User: The binder covers a patch of a bacterial DNA cytosine methyltransferase where an exposed strand edge runs between a loop and a short helix. The binder is a 63-residue miniprotein.

Target sequence: MKVLIACEYSGTVRDAFIAKGHNAISSDLIESSTAAGAHFMGDVLELINDCSYEFDMMIAFPPCTHLAVPGARWFKEKRADGRQQEAIEFVRDLWEAPIGKVCIETPVGVINRSLPHLPKPQYVQPWQFGHDEQKKTGLWTRGLPPLQPTNILQPPYKQSTWLMGPSPDRGHKRSLTFTGIAEAMASQWGEL

Starting binder: MIRREVFIYIDDNGRQHAGILISDDDARRYRVRIDGVTYTITEADMRAARAGIVRRSSLNLRR

In silico complex, binder last:
């Protein structure tokens, strides 16, 4: 299976698919933090516009800083600049990619209201996949079955992690994809 | 007809990268898009990139 992992700095999902024997590449505006697989540095919409026919599946992790619900304390003045509208349009462009199997992963935010024509997302938590952590996350999918829990931990759980290390260079934040979720995606969706 | 396809190259540190190979056989013009920059390449480079993984340093990149 040929898989595009869009907006992924860490390579976590890319490497999970490679470990299952699939052809996966990642894409981000910056270089991948890992060297285990191929990475397209640039605007992923170029790949989609020019090369979408090469991919059977896309899993995208668009930046969440402009998609959070009101009350997020980061980048408040940038929301006033229309950057949230640009982030919403980016999600729409990813969703409309001419690829048969698509998943967009993002935390709970303005997507349901701003793109109401998208299907209802599946909400997942890291503790369904073996991580002692809470971080409610939406999976907007088409052409893919719901992701099944693989290792449900019992409460109590740690609070959502606020300990993302700052990016010293650009304010880009590392996309945190939990390895249990990445393995679940690779094992369950990789066999379709 | 202009054909666009993914190609894989390896840098001097051994890291794999994806780029876009752009072929215009009617014009005999061949290009690659790497890190947001478009380069003209030779037909031999295009054939190598289409056939498999190439070293970035082996490509005759011209802006």
């Amino acid at each position: 299976m040929k898989v595009l992992i869009a907006c992924e700095y860490s390579g976590t999902v890319r490497d999970a698919f490679i470990a299952k024997g699939h052809n996966a590449i990642s894409s981000d505006l910056i270089e991948s933090s890992t060297a285990a697989g191929a990475h397209f540095m640039g605007d992923v919409l170029e790949l989609i516009n020019d090369c979408s026919y090469e991919f059977d599946m896309m899993i995208a992790f668009p930046p969440c800083t402009h998609l959070a619900v009101p009350g997020a304390r980061w980048f408040k003045e940038k929301r006033a600049d229309g950057r949230q509208q640009e982030a919403i349009e980016f999600v729409r462009d990813l969703w409309e990619a001419p690829i048969g199997k698509v998943c967009i992963e993002t935390p709970v935010g303005v997507i349901n209201r701003s793109l109401p024509h998208l299907p209802k997302p599946q909400y997942v938590q890291p503790w369904q996949f073996g991580h002692d952590e809470q971080k409610k996350t939406g999976l907007w999918t088409r052409g893919l079955p719901p992701l099944q829990p693989t290792n449900i931990l019992q409460p109590p759980y740690k609070q959502s992690t606020w300990l993302m290390g700052p990016s010293p260079d650009r304010g880009h934040k590392r996309s945190l994809t939990f390895t249990g979720i990445a393995e679940a995606m690779a094992s369950q969706w990789g066999e379709l | 007809m202009i054909r666009r396809e993914v190609f894989i190259y390896i840098d001097d540190n051994g890291r794999q990268h994806a780029g876009i190979l752009i072929s215009d056989d009617d014009a005999r013009r061949y290009r690659v898009r790497i890190d947001g920059v478009t380069y003209t390449i030779t037909e031999a480079d295009m054939r190598a990139a289409r056939a498999g993984i190439v070293r970035r340093s082996s490509l005759n990149l011209r802006r």

How do they fit together?

Advisor: The structures, and whether each change helps or hurts binding, are computed predictions with no measurement behind them. Binder Q16 and A18, in its second strand, form backbone hydrogen bonds with target H39. On one side, binder V6 and I20 meet a largely hydrophobic patch around target F40, L47, C51 and F55. Binder R4, R15 and R33 form salt bridges with target D50, E31 and E46, respectively.

User: The first round makes the binder substitutions R15->E, A18->G and D35->E. What happens?

Advisor: The design ranks much lower. R15 bridges to target E31 and hydrogen-bonds to the backbone of S32 and T34. Glutamate gives that up and puts negative charge near E31, as does the new E35 in a binder loop. G18 keeps its backbone pairing but loses contact with target F40, and binder R4 loses its salt bridge. Any of these could contribute.

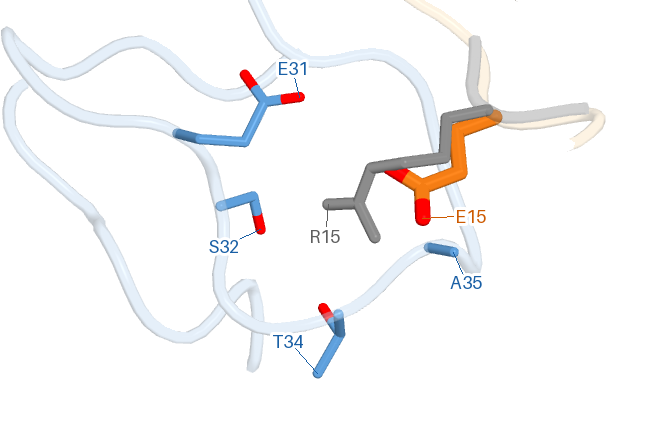
R15->E beside target E31, S32, T34 and A35, with the old side chain gray, the new one orange and target residues blue. Here and below, any dashes link polar atoms that lie close in one sampled model; some don't hold up in repeat predictions, and the text doesn't count them.

User: What about R33->W, in the third strand?

Advisor: It is predicted to be harmless, with no clear gain. The salt bridge with target E46 goes, and tryptophan rests against target F40 instead. The aromatic contact may compensate, or the bridge may be worth little. The starting design remains the current lead.

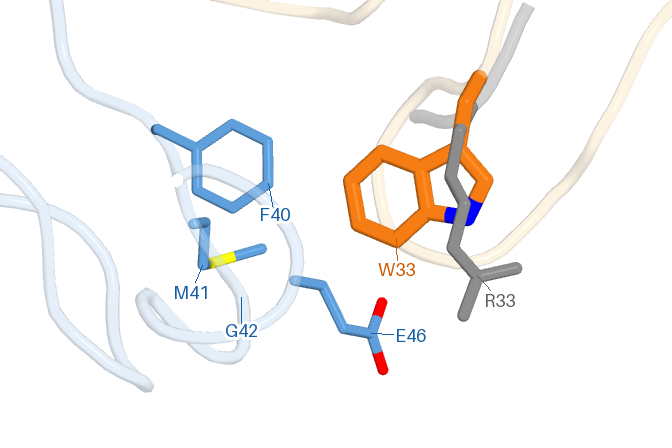
R33->W near target F40, M41 and E46.

User: And I20->L, in the second strand?

Advisor: The modelled interaction gets weaker. Isoleucine touches target F40, E46, L47 and C51, whereas leucine misses C51. Binder V6 also loses C51, and R4 shifts out of its bridge with target D50. The two side chains are equal in size and similarly hydrophobic, so the site seems sensitive to shape.

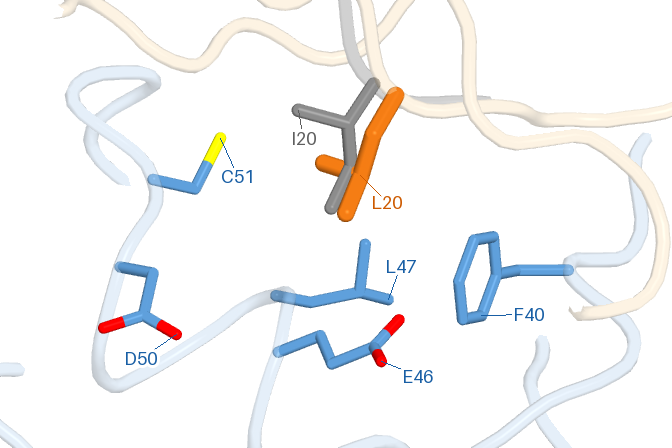
I20->L among target F40, E46, L47, D50 and C51.

User: Next come R15->K, Q16->K and I20->T.

Advisor: This variant ranks far lower, and the prediction cannot place it reliably, so there are no new contacts to read. Lysine lacks arginine's broad hydrogen-bonding head, Q16 normally lies against target A38, and threonine brings a hydroxyl into the hydrophobic patch. These are only possible causes.

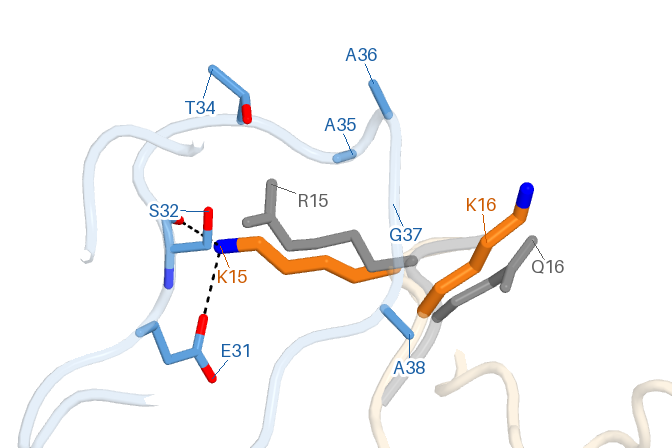
R15->K and Q16->K beside the target stretch from E31 to A38.

User: How do R4->V, R15->I and G36->R fare?

Advisor: Together they are predicted to be very harmful. V4, in the first strand, still touches target D50, and I15 still touches target A35, but neither can form a salt bridge. The loop residue R36, previously a glycine with no steady contact, only grazes the target around M41. Binder Q16 also loses its backbone bond to target H39, suggesting a disturbed strand pairing.

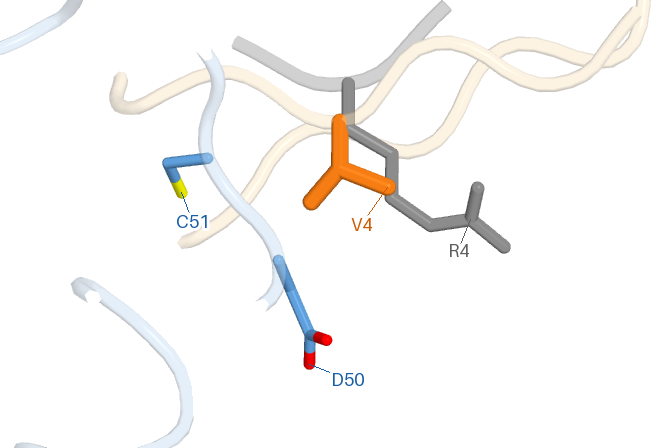
R4->V next to target D50 and C51.

User: What follows from V6->A, R33->M and D35->E?

Advisor: The modelled interaction gets much weaker. V6, in the first strand, sits against target C51, E54 and F55 and makes a backbone hydrogen bond to E54. Alanine loses these and merely brushes L47. M33 touches target E46 without a salt bridge, E35 lies against target M41, and Q16 again loses its backbone pairing. An underfilled patch is a plausible cause, though the substitutions cannot be separated.

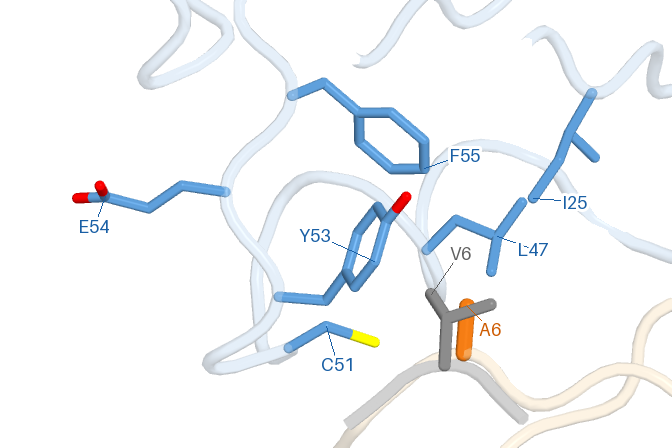
V6->A near target L47, C51, E54 and F55.

User: Take R15->W, A18->S and D35->E.

Advisor: That combination ranks lower. Tryptophan lies along target S33, T34 and A35 but gives up arginine's salt bridge and hydrogen bonds. S18 retains alanine's contacts with target H39 and F40, and E35 again meets M41. Nonpolar contact with this loop may be a poor replacement for polar bonds.

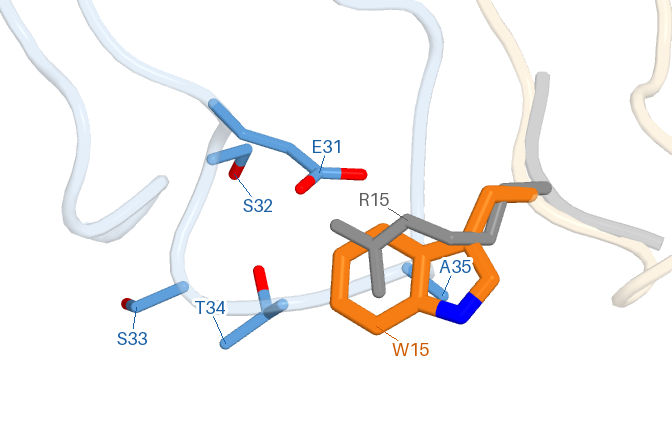
R15->W along target E31, S32, S33, T34 and A35.

User: What about R3->K, R4->K and H17->K?

Advisor: The design ranks higher and becomes the current lead, so all three carry forward. H17, in the second strand, only skims the target, while K17 reaches target E31 and forms a salt bridge. K4 preserves the bridge to target D50 and the backbone bond to Y53. K3 lightly touches Y53, where R3 had no steady contact, and binder A18 gains contact with target I25. More positive charge near E31 makes chemical sense, but no one substitution can be credited.

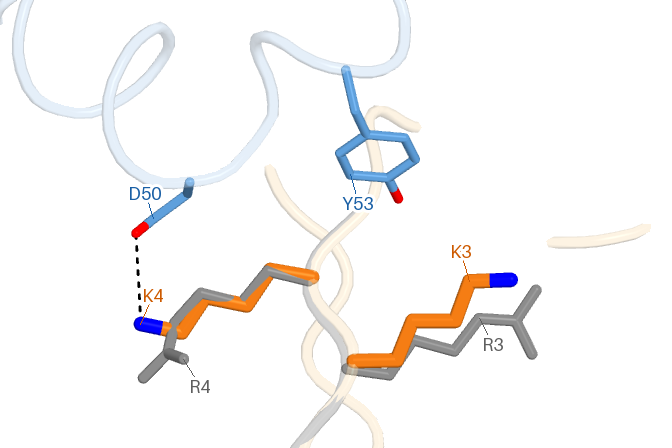
R4->K and R3->K beside target D50 and Y53.

User: On that background, what do E5->D, I8->L and R15->Q do?

Advisor: They are predicted to be harmful. Neutral Q15 keeps contact with target A35 but loses the E31 bridge. In the first strand, L8 only grazes target A38, which I8 lies against. D5 gains hydrogen bonds to target S52 and Y53, where E5 hardly makes contact, but binder K4 and V6 lose their backbone bonds to Y53 and E54. The new bonds apparently do not cover the losses.

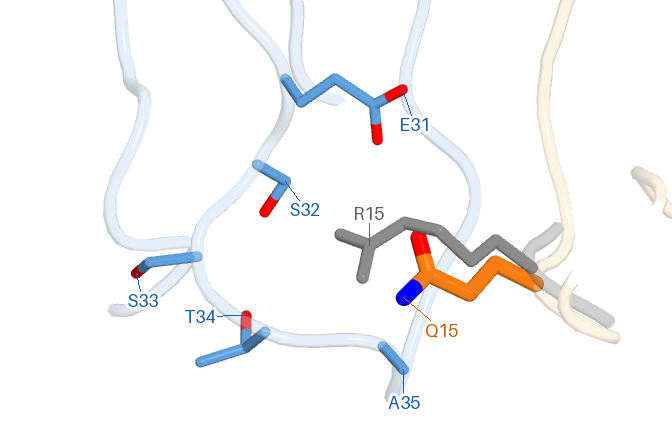
R15->Q beside target E31, S32, S33, T34 and A35.

User: And K4->R, I20->V and A27->T?

Advisor: The ranking falls sharply, and no dependable bound arrangement emerges. Arginine at position 4 bridges to target D50 in the starting design, and A27 is a loop residue with no steady target contact. That puts suspicion on valine, which may be too short for the patch I20 fills, although an effect of T27 on the fold cannot be excluded.

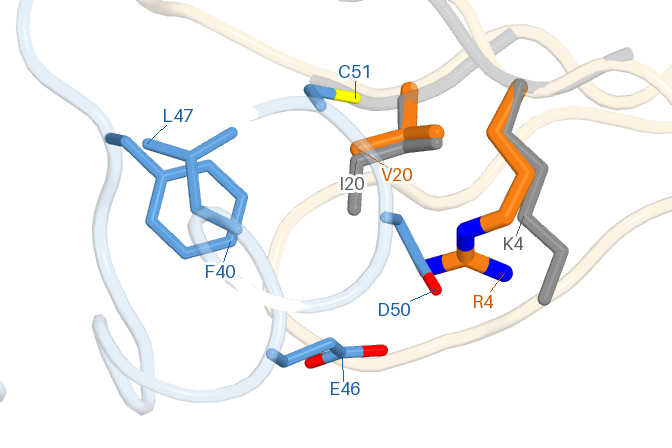
I20->V and K4->R near target F40, E46, L47, D50 and C51, with the variant overlaid on the earlier design's pose.

User: Next are I20->L, R33->Y and D35->G.

Advisor: These rank much lower. L20 retains target F40 and L47 but loses E46, D50 and C51. Y33 trades the E46 bridge for contact with F40, and G35 scarcely reaches target M41. The drop fits leucine's earlier result, and the other substitutions may add to it.

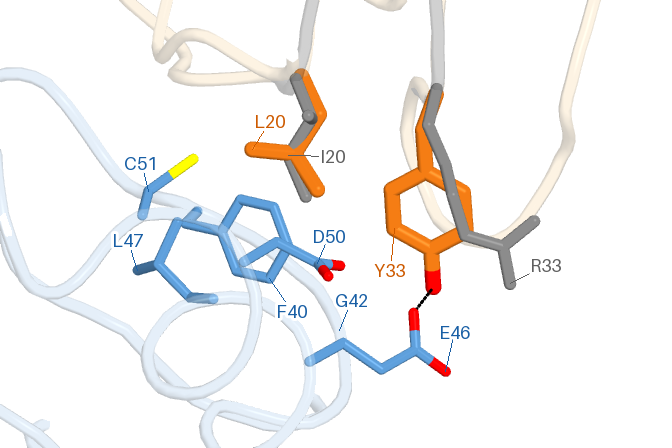
I20->L and R33->Y near target F40, E46, L47 and C51.

User: What does V6->I do alone?

Advisor: The modelled interaction stays about the same. Isoleucine keeps valine's contacts and also reaches target I25 and L47. There seems to be room for a slightly larger branched side chain, but no clear reward, so the current lead keeps V6.

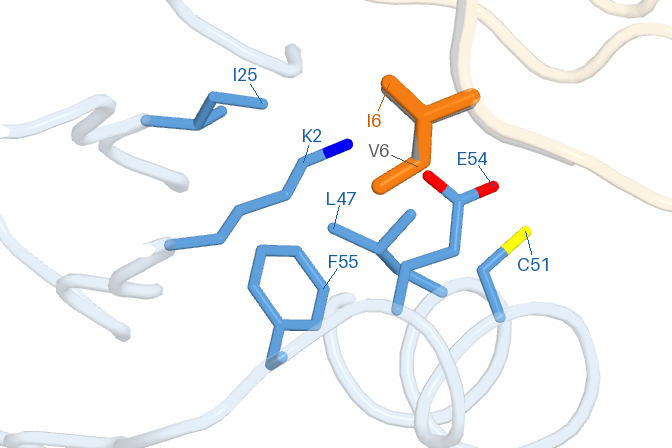
V6->I among target I25, L47, C51, E54 and F55.

User: How about K4->R, A18->G and R33->E?

Advisor: They are predicted to be strongly harmful. E33 replaces the salt bridge to target E46 with a likely repulsion, and G18 loses contact with target I25 and F40. R4 bridges to E46 instead of D50, while binder V6 comes away from target E54 and F55. The first strand appears to shift, though which substitution drives this is unclear.

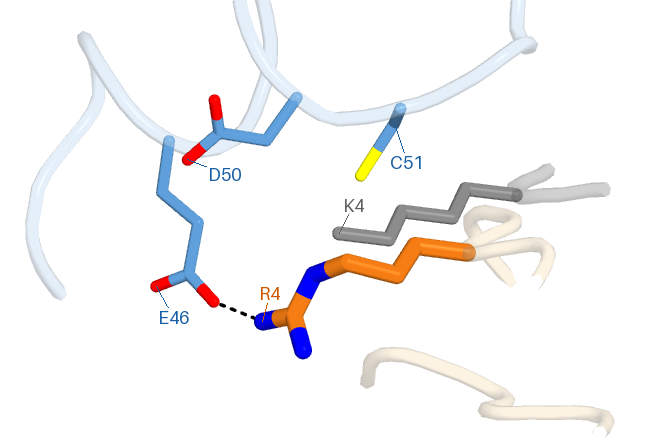
K4->R near target E46, D50 and C51.

User: And K17->M?

Advisor: The ranking is essentially unchanged, and K17 stays. Methionine gives up the bridge to target E31 and lies against H39, while binder R15 and D35 lose contact with target A35 and M41, respectively. This cautions against attributing the earlier gain to the K17 bridge. A long side chain may serve here with or without a charge.

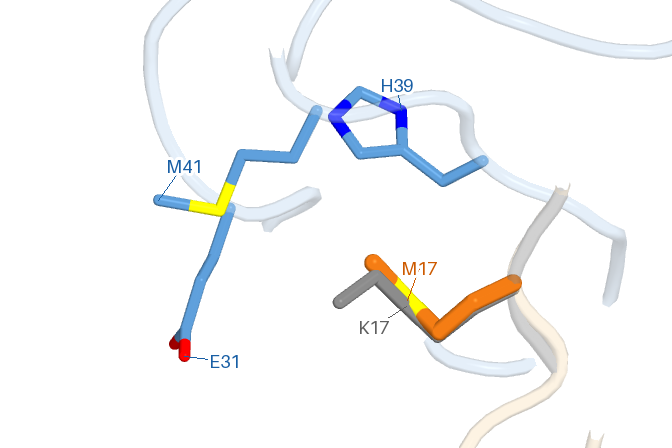
K17->M near target E31, H39 and M41.

User: What happens with V6->N, Q16->S and I20->Y?

Advisor: The variant ranks far lower, with its position on the target left uncertain. Asparagine makes a hydrophobic contact polar, tyrosine may crowd the space I20 occupies, and serine shortens the side chain beside target A38. Without a reliable structure, these remain inferences.

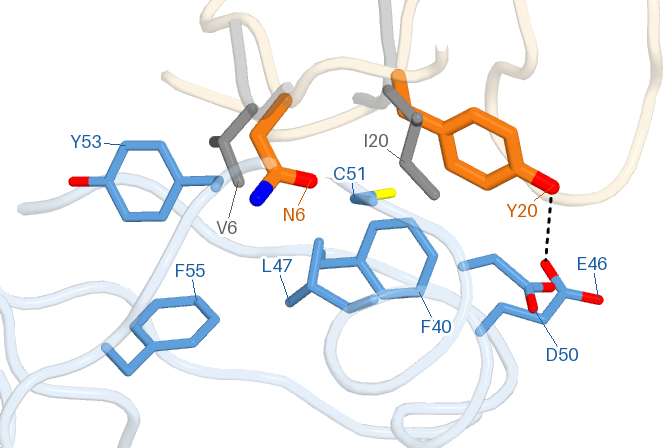
V6->N and I20->Y near target F40, L47, C51 and F55.

User: What about the loop substitution D35->V?

Advisor: It is predicted to be helpful, and joins the current lead. Both side chains touch target M41, but valine offers that methionine a nonpolar partner and removes a negative charge from an acidic neighborhood. Binder K17 also gains contact with target H39 and M41. The gain belongs to this substitution, though either effect could explain it.

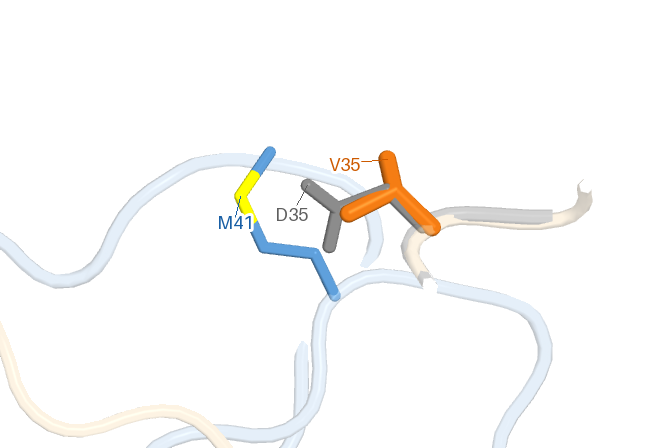
D35->V against target M41.

User: And E5->R, K17->R and I20->E?

Advisor: The modelled interaction gets far weaker, and no trustworthy complex results. E5 makes only glancing contact, and R17 keeps lysine's charge. The likeliest problem is E20, which would put an acid into the hydrophobic patch near target E46 and D50, but it is not tested alone.

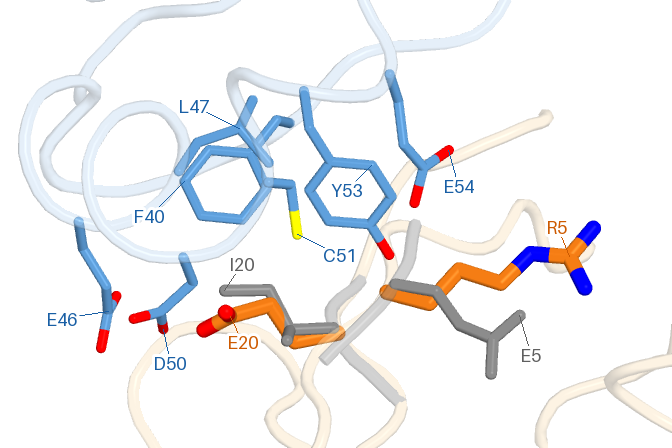
I20->E and E5->R near target F40, E46, L47, D50 and C51, with the variant superimposed on the earlier design's pose.

User: Which design is best overall, and what does this target want?

Advisor: The best design carries R3->K, R4->K, H17->K and D35->V. It ranks far higher than the start, with a confidently predicted interface.

Final binder: MIKKEVFIYIDDNGRQKAGILISDDDARRYRVRIVGVTYTITEADMRAARAGIVRRSSLNLRR

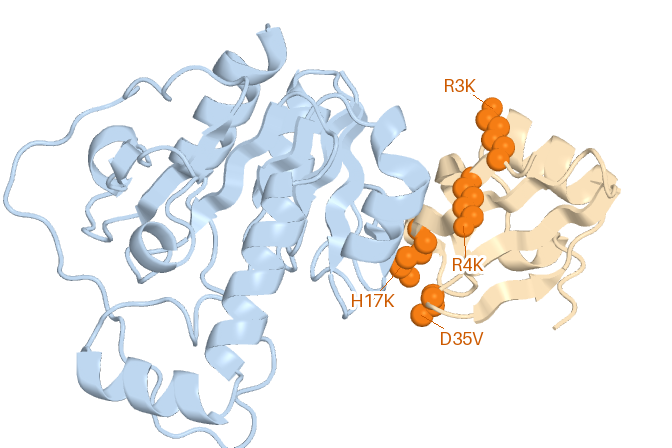
The whole final complex, with the target pale blue, the binder pale orange and side chains that differ from the start as orange spheres.

The predictions favor a strand paired with target H39 through binder Q16 and A18, with hydrophobic side chains on either side. Isoleucine is preferred at binder position 20, where even leucine ranks lower. Valine or isoleucine suits position 6, a small side chain at 18 covers target F40, and valine at 35 suits target M41.

Around these, the predictions favor positive charges facing the target's acids: lysine or arginine at binder position 4 for D50, and arginine at 15 for E31 and its loop. Every design replacing R15 ranks lower, though always with other substitutions present. Positions 17 and 33 are more forgiving, accepting methionine and tryptophan, respectively. The combined substitutions suggest avoiding acids facing target E31 or E46, glycine at binder position 18, and smaller or polar side chains at 6 and 20.